# Designing an antibody against a DUF951 protein

The target is a DUF951 domain-containing protein from Chloroflexota.

Target sequence: MTQLDIQVDDVVHLRKQHPCGGWQWRVFRIGADIGIVCLTCHRRLMLPRHKFRKAIKTIEHRRSAQPENGDSLLLSESSTSGNP

Starting antibody Fv, numbered sequentially along each chain: VH: QVQLVESGGGVVRPGRSLRLSCAASGFTFSSSVMNWVRQAPGKGLEWVAYINAYSSKAYYRDSVKGRFTISRDDSKNTLYLQMNSLRTEDTAVYYCARKALSYIPGESIVSIMDVWGLGTTVTVSS VL: DIVMTQSPLSLSVTPGEPASISCRSSQSLLQDGVGDDLDWYLQKPGHSPQLLIYLSSNRFSGVPDRFSGSGSGTEYTLKISRVEAEDVGVYYCMQNLQDPYTFGQGTKLEIK

The predicted pose of the binder on its target:
Amino acid sequence: MTQLDIQVDDVVHLRKQHPCGGWQWRVFRIGADIGIVCLTCHRRLMLPRHKFRKAIKTIEHRRSAQPENGDSLLLSESSTSGNP
Amino acid sequence: QVQLVESGGGVVRPGRSLRLSCAASGFTFSSSVMNWVRQAPGKGLEWVAYINAYSSKAYYRDSVKGRFTISRDDSKNTLYLQMNSLRTEDTAVYYCARKALSYIPGESIVSIMDVWGLGTTVTVSS
Amino acid sequence: DIVMTQSPLSLSVTPGEPASISCRSSQSLLQDGVGDDLDWYLQKPGHSPQLLIYLSSNRFSGVPDRFSGSGSGTEYTLKISRVEAEDVGVYYCMQNLQDPYTFGQGTKLEIK
């Protein structure tokens, strides 16, 4: 069985709409559980990989992103504002 | 630069209405969760309402439900608060604040109110 | 609603001395897999609030390292290792776990 092909900062569209009305989630952590944050309401979920795999409709792989007014060791080169 | 500017405050009698606006610039407004927070004279901060990104749902503190309506126009980068049936206890400085996603290095993500406007004053008095 | 209780409500501190502000929540602010959803704000005289600390212990960008946050569950502390004149204002904790979001009553910090 091949691994789930996801990366931090990927955007996934889930099969079921979140109660807030949103569909899209950003992956913020990959481990034993997958951490995702709703891009509509900013709620965070930690899901076991098998549940996450079943919940995905589509995956959009993203380039390295600028931090959104915060620090990220994975994505930041030393900007305090993240503003271009 | 990221900036929020409130307007629309004033002095009104109880039972009247006001509409507050918050003009946003320097960031992607449509993807932000937007908040109104108020502060009565000499008092602390009190959360009033928020509206999710893409104008999907709005949430209110109990004391303003049914009287206040938060809304947004993403094409104009503007947040609104329609305040109806105003009461003297609604007297406050009203701030708009954005909630933005911020990474915690190597660990997690959080939604934080990192940018606040300067506020607009609403006075409700006889 | 989650009730946030700060103490003390007022502090008067000699410049260069430490300060400590406590915040207690009526229920746990820990979100499993994420952390304690407790933020600290400073409102300087005549200004709007500014974020200092998020998720109980993380300093926001540009905040001096003399500010530190700690605590978990229902009890949290903001410490200033050496108070400076620019630190004057009112400090608020806020639970960021669930709506309605709620603030503590505020702690006014003054210089002696």

All structures and binding effects described here are computed predictions, not measurements.

## 1. Heavy-chain position 50

What does Y to R at heavy-chain position 50, in CDR-H2, do? Predicted affinity stays about the same. The tyrosine has no consistent target contact, and the arginine only grazes target C41 as the antibody shifts. The starting design remains the running best.

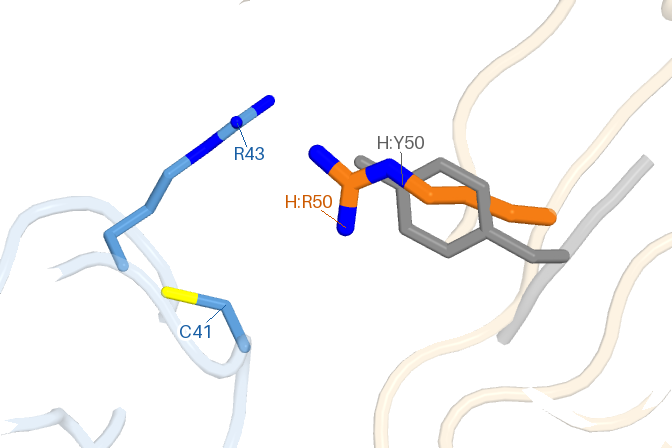
Y to R at heavy-chain position 50, with the old side chain gray, the new one orange, and target C41 and R43 blue. In every panel, a dashed line is a polar contact in that particular model; some don't hold up in repeat predictions, and the text doesn't count them.

## 2. Heavy-chain positions 33 and 101

How does a variant fare with V to T at heavy-chain position 33 and L to Y at position 101? It underperforms badly in silico. The valine, in CDR-H1, rests against target C41 and H42, and the leucine, in CDR-H3, against V37 and H42. The variant cannot be placed reliably. Added polarity or bulk may spoil this snug patch, but neither substitution is tested alone.

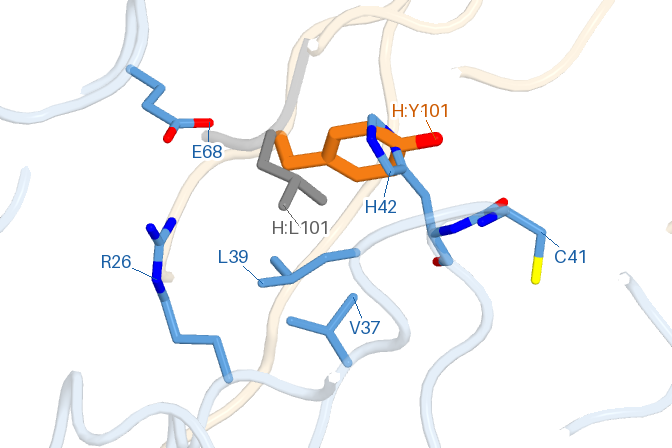
L to Y at heavy-chain position 101, overlaid on the earlier pose near target V37, C41 and H42.

## 3. Heavy-chain position 99

What follows from K to T at heavy-chain position 99, in CDR-H3? Predicted affinity falls sharply. The lysine only brushes target H42, so its contacts do not explain why the variant lacks a dependable binding mode. It may support the shape of the loop.

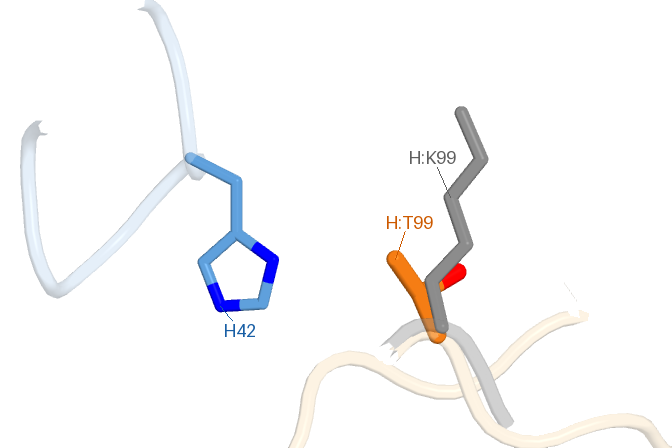
K to T at heavy-chain position 99, overlaid on the earlier pose beside target H42.

## 4. Heavy-chain positions 52 and 99

What about N to Q at heavy-chain position 52 with K to R at position 99? The pair is computed to be strongly unfavorable. The CDR-H2 asparagine lies against target T40 and C41, while the variant's contacts are uncertain. Both substitutions preserve chemical character but enlarge the side chain, suggesting that shape matters at one or both sites.

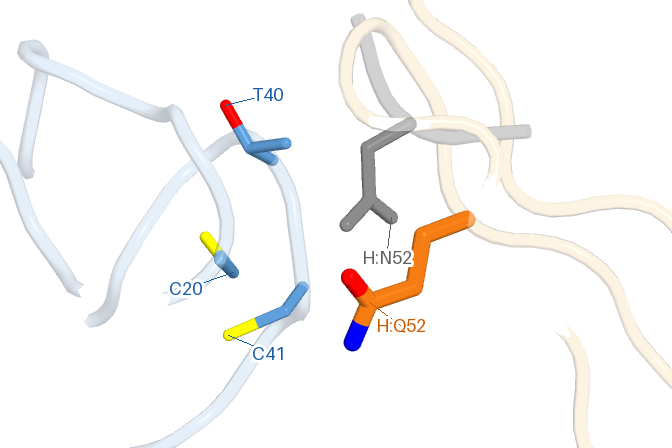
N to Q at heavy-chain position 52, with target C20, T40 and C41.

## 5. Heavy-chain position 104 and light-chain position 60

How do I to Y at heavy-chain position 104 and F to Q at light-chain position 60 perform together? They are predicted to weaken binding. Neither original residue, in CDR-H3 and CDR-L2 respectively, touches the target consistently, and the variant has no trustworthy placement. The contacts leave this loss unexplained.

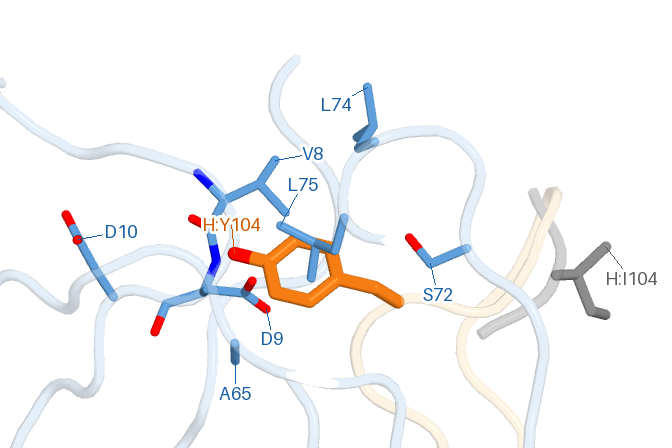
I to Y at heavy-chain position 104, overlaid on the earlier pose near target D9, S72 and L75.

## 6. Heavy-chain positions 53 and 100

What happens with A to N at heavy-chain position 53 and A to R at position 100? Predicted affinity hardly moves. In CDR-H2, the asparagine keeps alanine's packing and backbone hydrogen bond with target T40 and adds a bond to the L39 backbone. In CDR-H3, the arginine trades a faint touch on target H42 for a salt bridge with D71.

As the antibody shifts, heavy-chain N52 gains a hydrogen bond to the target C20 backbone, while light-chain Q31 loses one to target R44. New polar contacts may only repay the cost of shedding water. Neither substitution is kept.

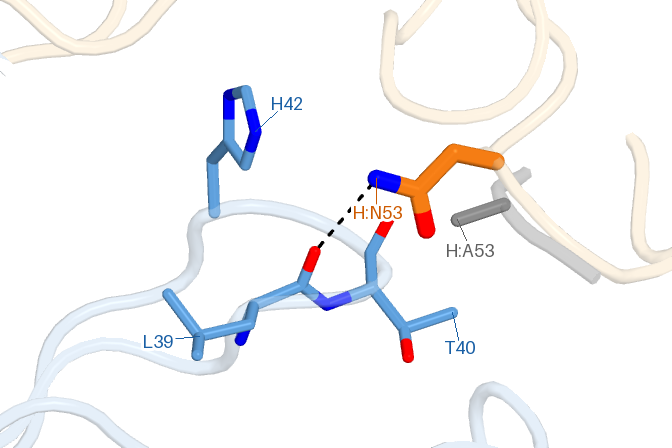
A to N at heavy-chain position 53, with target L39, T40 and H42.

## 7. Light-chain position 37

What is the effect of D to Y at light-chain position 37, in CDR-L1? It is predicted to weaken binding greatly. The aspartate forms a salt bridge with target R44, and the tyrosine variant yields no convincing complex. A bulky, neutral ring probably cannot stand in for a compact negative charge.

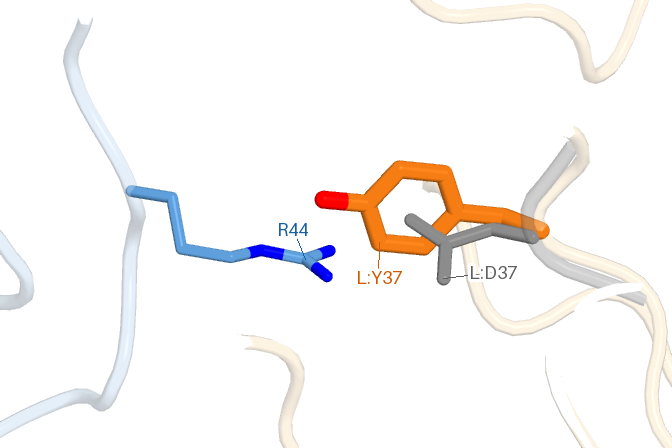
D to Y at light-chain position 37, overlaid on the earlier pose beside target R44.

## 8. Light-chain position 34

How does V to L at light-chain position 34, in the same loop, compare? It outperforms the starting design in silico and becomes the running best. Valine meets only target R44, whereas leucine lies against F28, R44 and M46 and hydrogen-bonds to R44 through its backbone. Its longer reach plausibly covers more nonpolar surface.

The antibody also resettles, and the backbone of heavy-chain S31 gains a hydrogen bond to target H42. In exchange, heavy-chain Y103 and I109 lose their packing against target F28 and R44 respectively, and light-chain Q31 loses a hydrogen bond to R44.

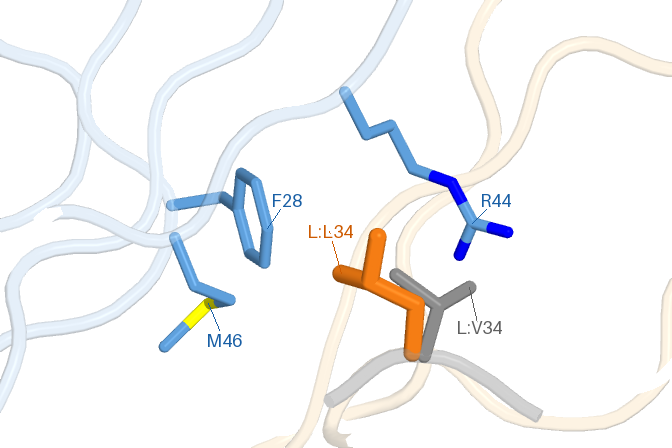
V to L at light-chain position 34, with target F28, R44 and M46.

## 9. Heavy-chain position 99

With that leucine in place, what does K to S at heavy-chain position 99 do? Predicted affinity drops steeply. The lysine again has only a glancing contact with target H42, and the variant's position is unresolved. Serine and threonine fare alike, hinting at a structural role for lysine's length or charge.

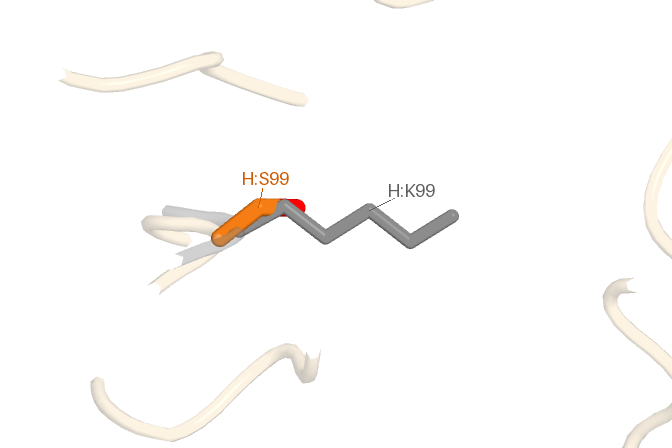
K to S at heavy-chain position 99, overlaid on the earlier pose with no target residue close enough to draw.

## 10. Heavy-chain positions 102 and 108

What comes of S to T at heavy-chain position 102 and S to G at position 108, both in CDR-H3? The pair is computed to be favorable, and both join the running best. Position 102 has no stable target contact before or after, and glycine only skims target F28 where serine sat against it. Contacts therefore do not account for the gain. The antibody shifts, so a better loop conformation is possible, though neither substitution can be credited alone.

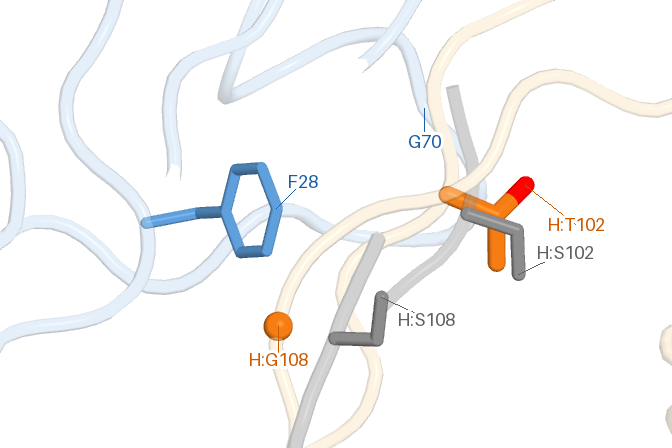
S to G at heavy-chain position 108 and S to T at position 102, with the old binder overlaid on the new pose near target F28 and G70.

## 11. Heavy-chain position 53

How does the design respond to A to H at heavy-chain position 53? Predicted affinity falls. Histidine still touches target T40 and adds a hydrogen bond to the L39 backbone, but alanine's backbone-to-backbone bond with T40 disappears. So does the bond from heavy-chain S31 to target H42 as the antibody moves. Asparagine kept the T40 bond in variant 6, which suggests that the larger ring disturbs the backbone alignment.

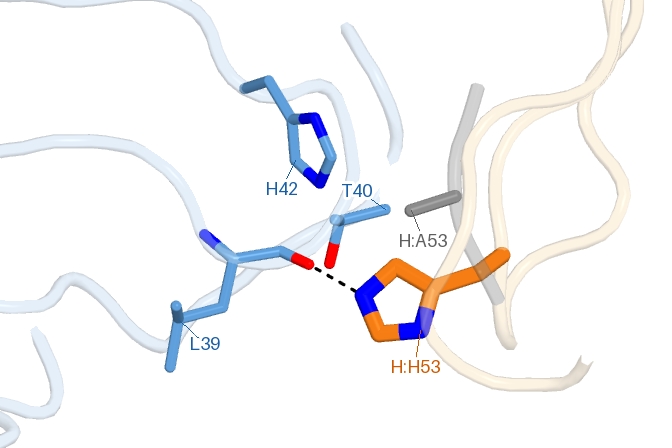
A to H at heavy-chain position 53, with target L39, T40 and H42.

## 12. Heavy-chain position 33

What about V to I at heavy-chain position 33? It is computed to be roughly neutral, so valine stays. Both side chains sit against target C41 and H42, although a shift costs light-chain L97 its backbone hydrogen bond to target R43. The site seems to accept one more carbon without rewarding it.

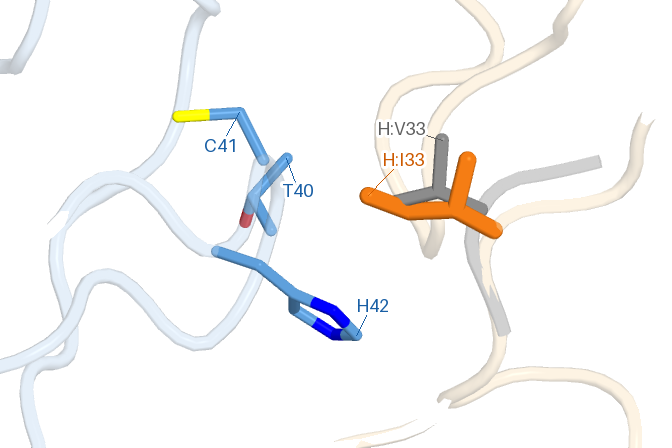
V to I at heavy-chain position 33, with target T40, C41 and H42.

## 13. Heavy-chain positions 32 and 100

Where do S to L at heavy-chain position 32 and A to Y at position 100 lead? This variant underperforms the running best in silico. Both original residues lightly touch target H42. The CDR-H1 leucine makes no lasting contact, and the tyrosine only grazes target H42 and L75. The added bulk may be what displaces the antibody, which loses the bond from heavy-chain S31 to target H42.

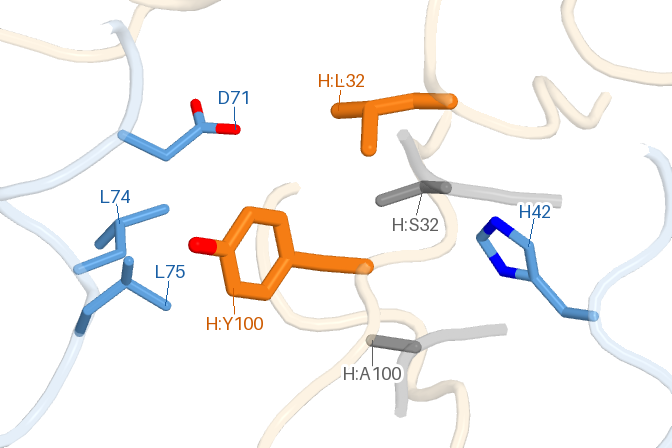
A to Y at heavy-chain position 100 and S to L at position 32, with target H42, D71, L74 and L75.

## 14. Heavy-chain position 52 and light-chain position 33

What if N to V at heavy-chain position 52 accompanies G to D at light-chain position 33? Predicted binding is essentially unchanged, and neither is kept. Valine covers target T40 and C41 as asparagine did. The CDR-L1 aspartate retains glycine's backbone hydrogen bond to target R29 and adds a salt bridge to it. That bridge may be worth little, or the substitutions may offset each other.

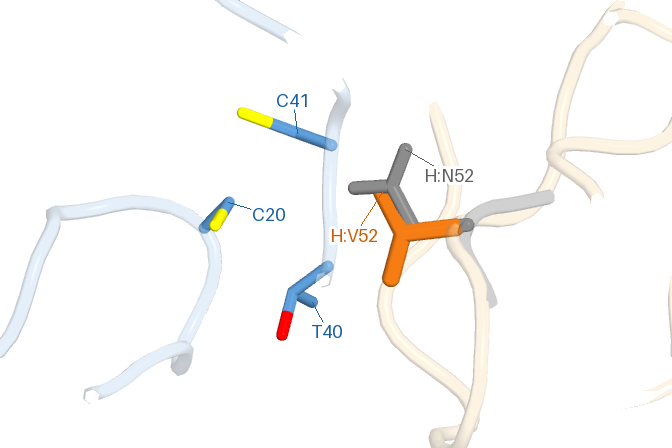
N to V at heavy-chain position 52, with target C20, T40 and C41.

## 15. Heavy-chain position 31

How does S to E at heavy-chain position 31, in CDR-H1, fare? Predicted affinity rises, making this variant the running best. Both residues hydrogen-bond to target H42 through the backbone, so no new contact explains the gain. Longer-range electrostatics could contribute.

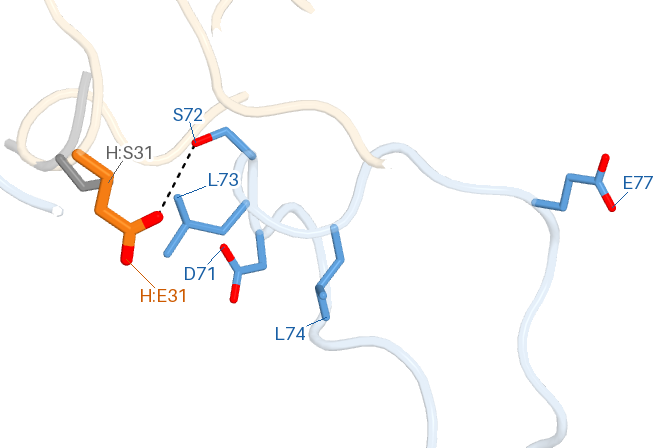
S to E at heavy-chain position 31, with target D71, S72, L73, L74 and E77.

## 16. Heavy-chain position 50

What does Y to R at heavy-chain position 50 do in this newer background? It roughly matches the running best in silico, and tyrosine stays. The antibody shifts, exchanging tyrosine's marginal contact with target R43 for arginine's with C41. Neither side chain appears to contribute much.

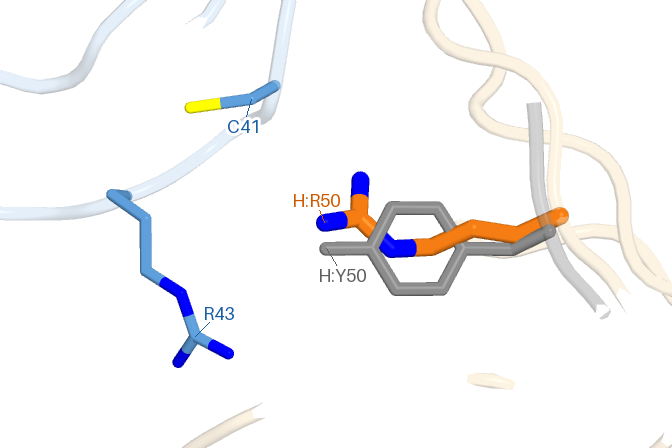
Y to R at heavy-chain position 50, with target C41 and R43.

## 17. Light-chain positions 33 and 99

What results from G to L at light-chain position 33 with D to G at position 99? Predicted affinity holds about level, and the pair is set aside. Leucine keeps the backbone bond to target R29 and adds packing against M46. In CDR-L3, glycine gives up aspartate's salt bridge with target R43, and light-chain L97 loses its backbone bond to R43 as the antibody moves. The new packing may compensate, or that bridge may matter little.

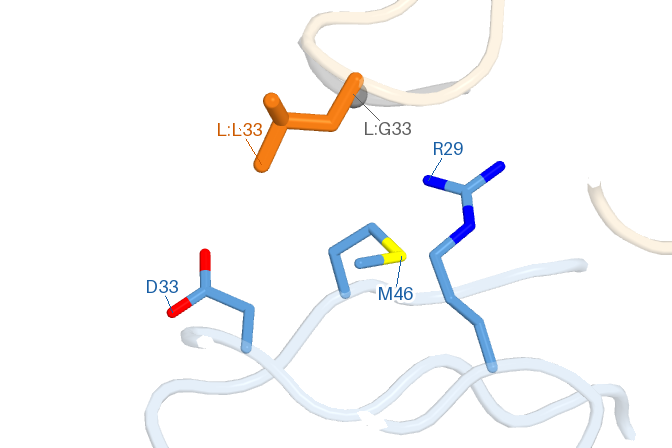
G to L at light-chain position 33, with target R29, D33 and M46.

## 18. Light-chain position 37

How does D to W at light-chain position 37 perform? It is computed to be highly unfavorable. The salt bridge with target R44 vanishes, and in the shifted complex tryptophan merely brushes R43 and R44. As with tyrosine, lost charge and added bulk are both plausible causes.

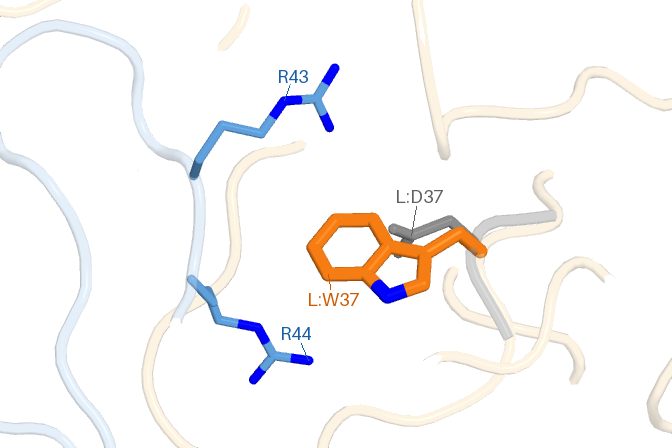
D to W at light-chain position 37, with target R43 and R44.

## The overall best and what the target wants

Variant 15 is the overall best and far outperforms the starting design in silico. It carries V to L at light-chain position 34 and, in the heavy chain, S to E at position 31, S to T at position 102 and S to G at position 108.

Final sequence: VH: QVQLVESGGGVVRPGRSLRLSCAASGFTFSESVMNWVRQAPGKGLEWVAYINAYSSKAYYRDSVKGRFTISRDDSKNTLYLQMNSLRTEDTAVYYCARKALTYIPGEGIVSIMDVWGLGTTVTVSS VL: DIVMTQSPLSLSVTPGEPASISCRSSQSLLQDGLGDDLDWYLQKPGHSPQLLIYLSSNRFSGVPDRFSGSGSGTEYTLKISRVEAEDVGVYYCMQNLQDPYTFGQGTKLEIK

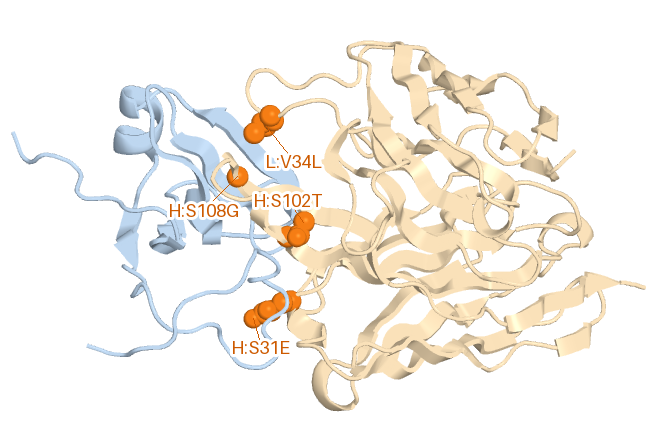
The final complex, with the target pale blue, the binder pale orange and side chains that differ from the start as orange spheres.

Around target R44, the predictions favor a small acidic residue at light-chain position 37 and a leucine at light-chain position 34, which in the final model reaches target F28, R44, L45 and M46. Heavy-chain I109 and V110 add nonpolar packing nearby. Target R43 meets light-chain D99 and the backbones of N96 and L97, though its salt bridge looks more negotiable than the one to R44.

Around target T40, C41 and H42, they favor a close heavy-chain fit: valine or isoleucine at position 33, a compact residue at 52, a small one that preserves the backbone bond at 53, and leucine at 101, with S111 hydrogen-bonding to H42. Heavy-chain K57, Y103 and E107 supply further hydrogen bonds to target P19, D9 and R29 respectively. For reasons the contacts do not reveal, the predictions also favor heavy-chain E31, K99, and T102 together with G108.

They disfavor aromatic rings at light-chain position 37, short polar residues at heavy-chain position 99, histidine at heavy-chain position 53, and the paired substitutions that add bulk around target H42. An extra hydrogen bond or salt bridge does not by itself ensure higher predicted affinity.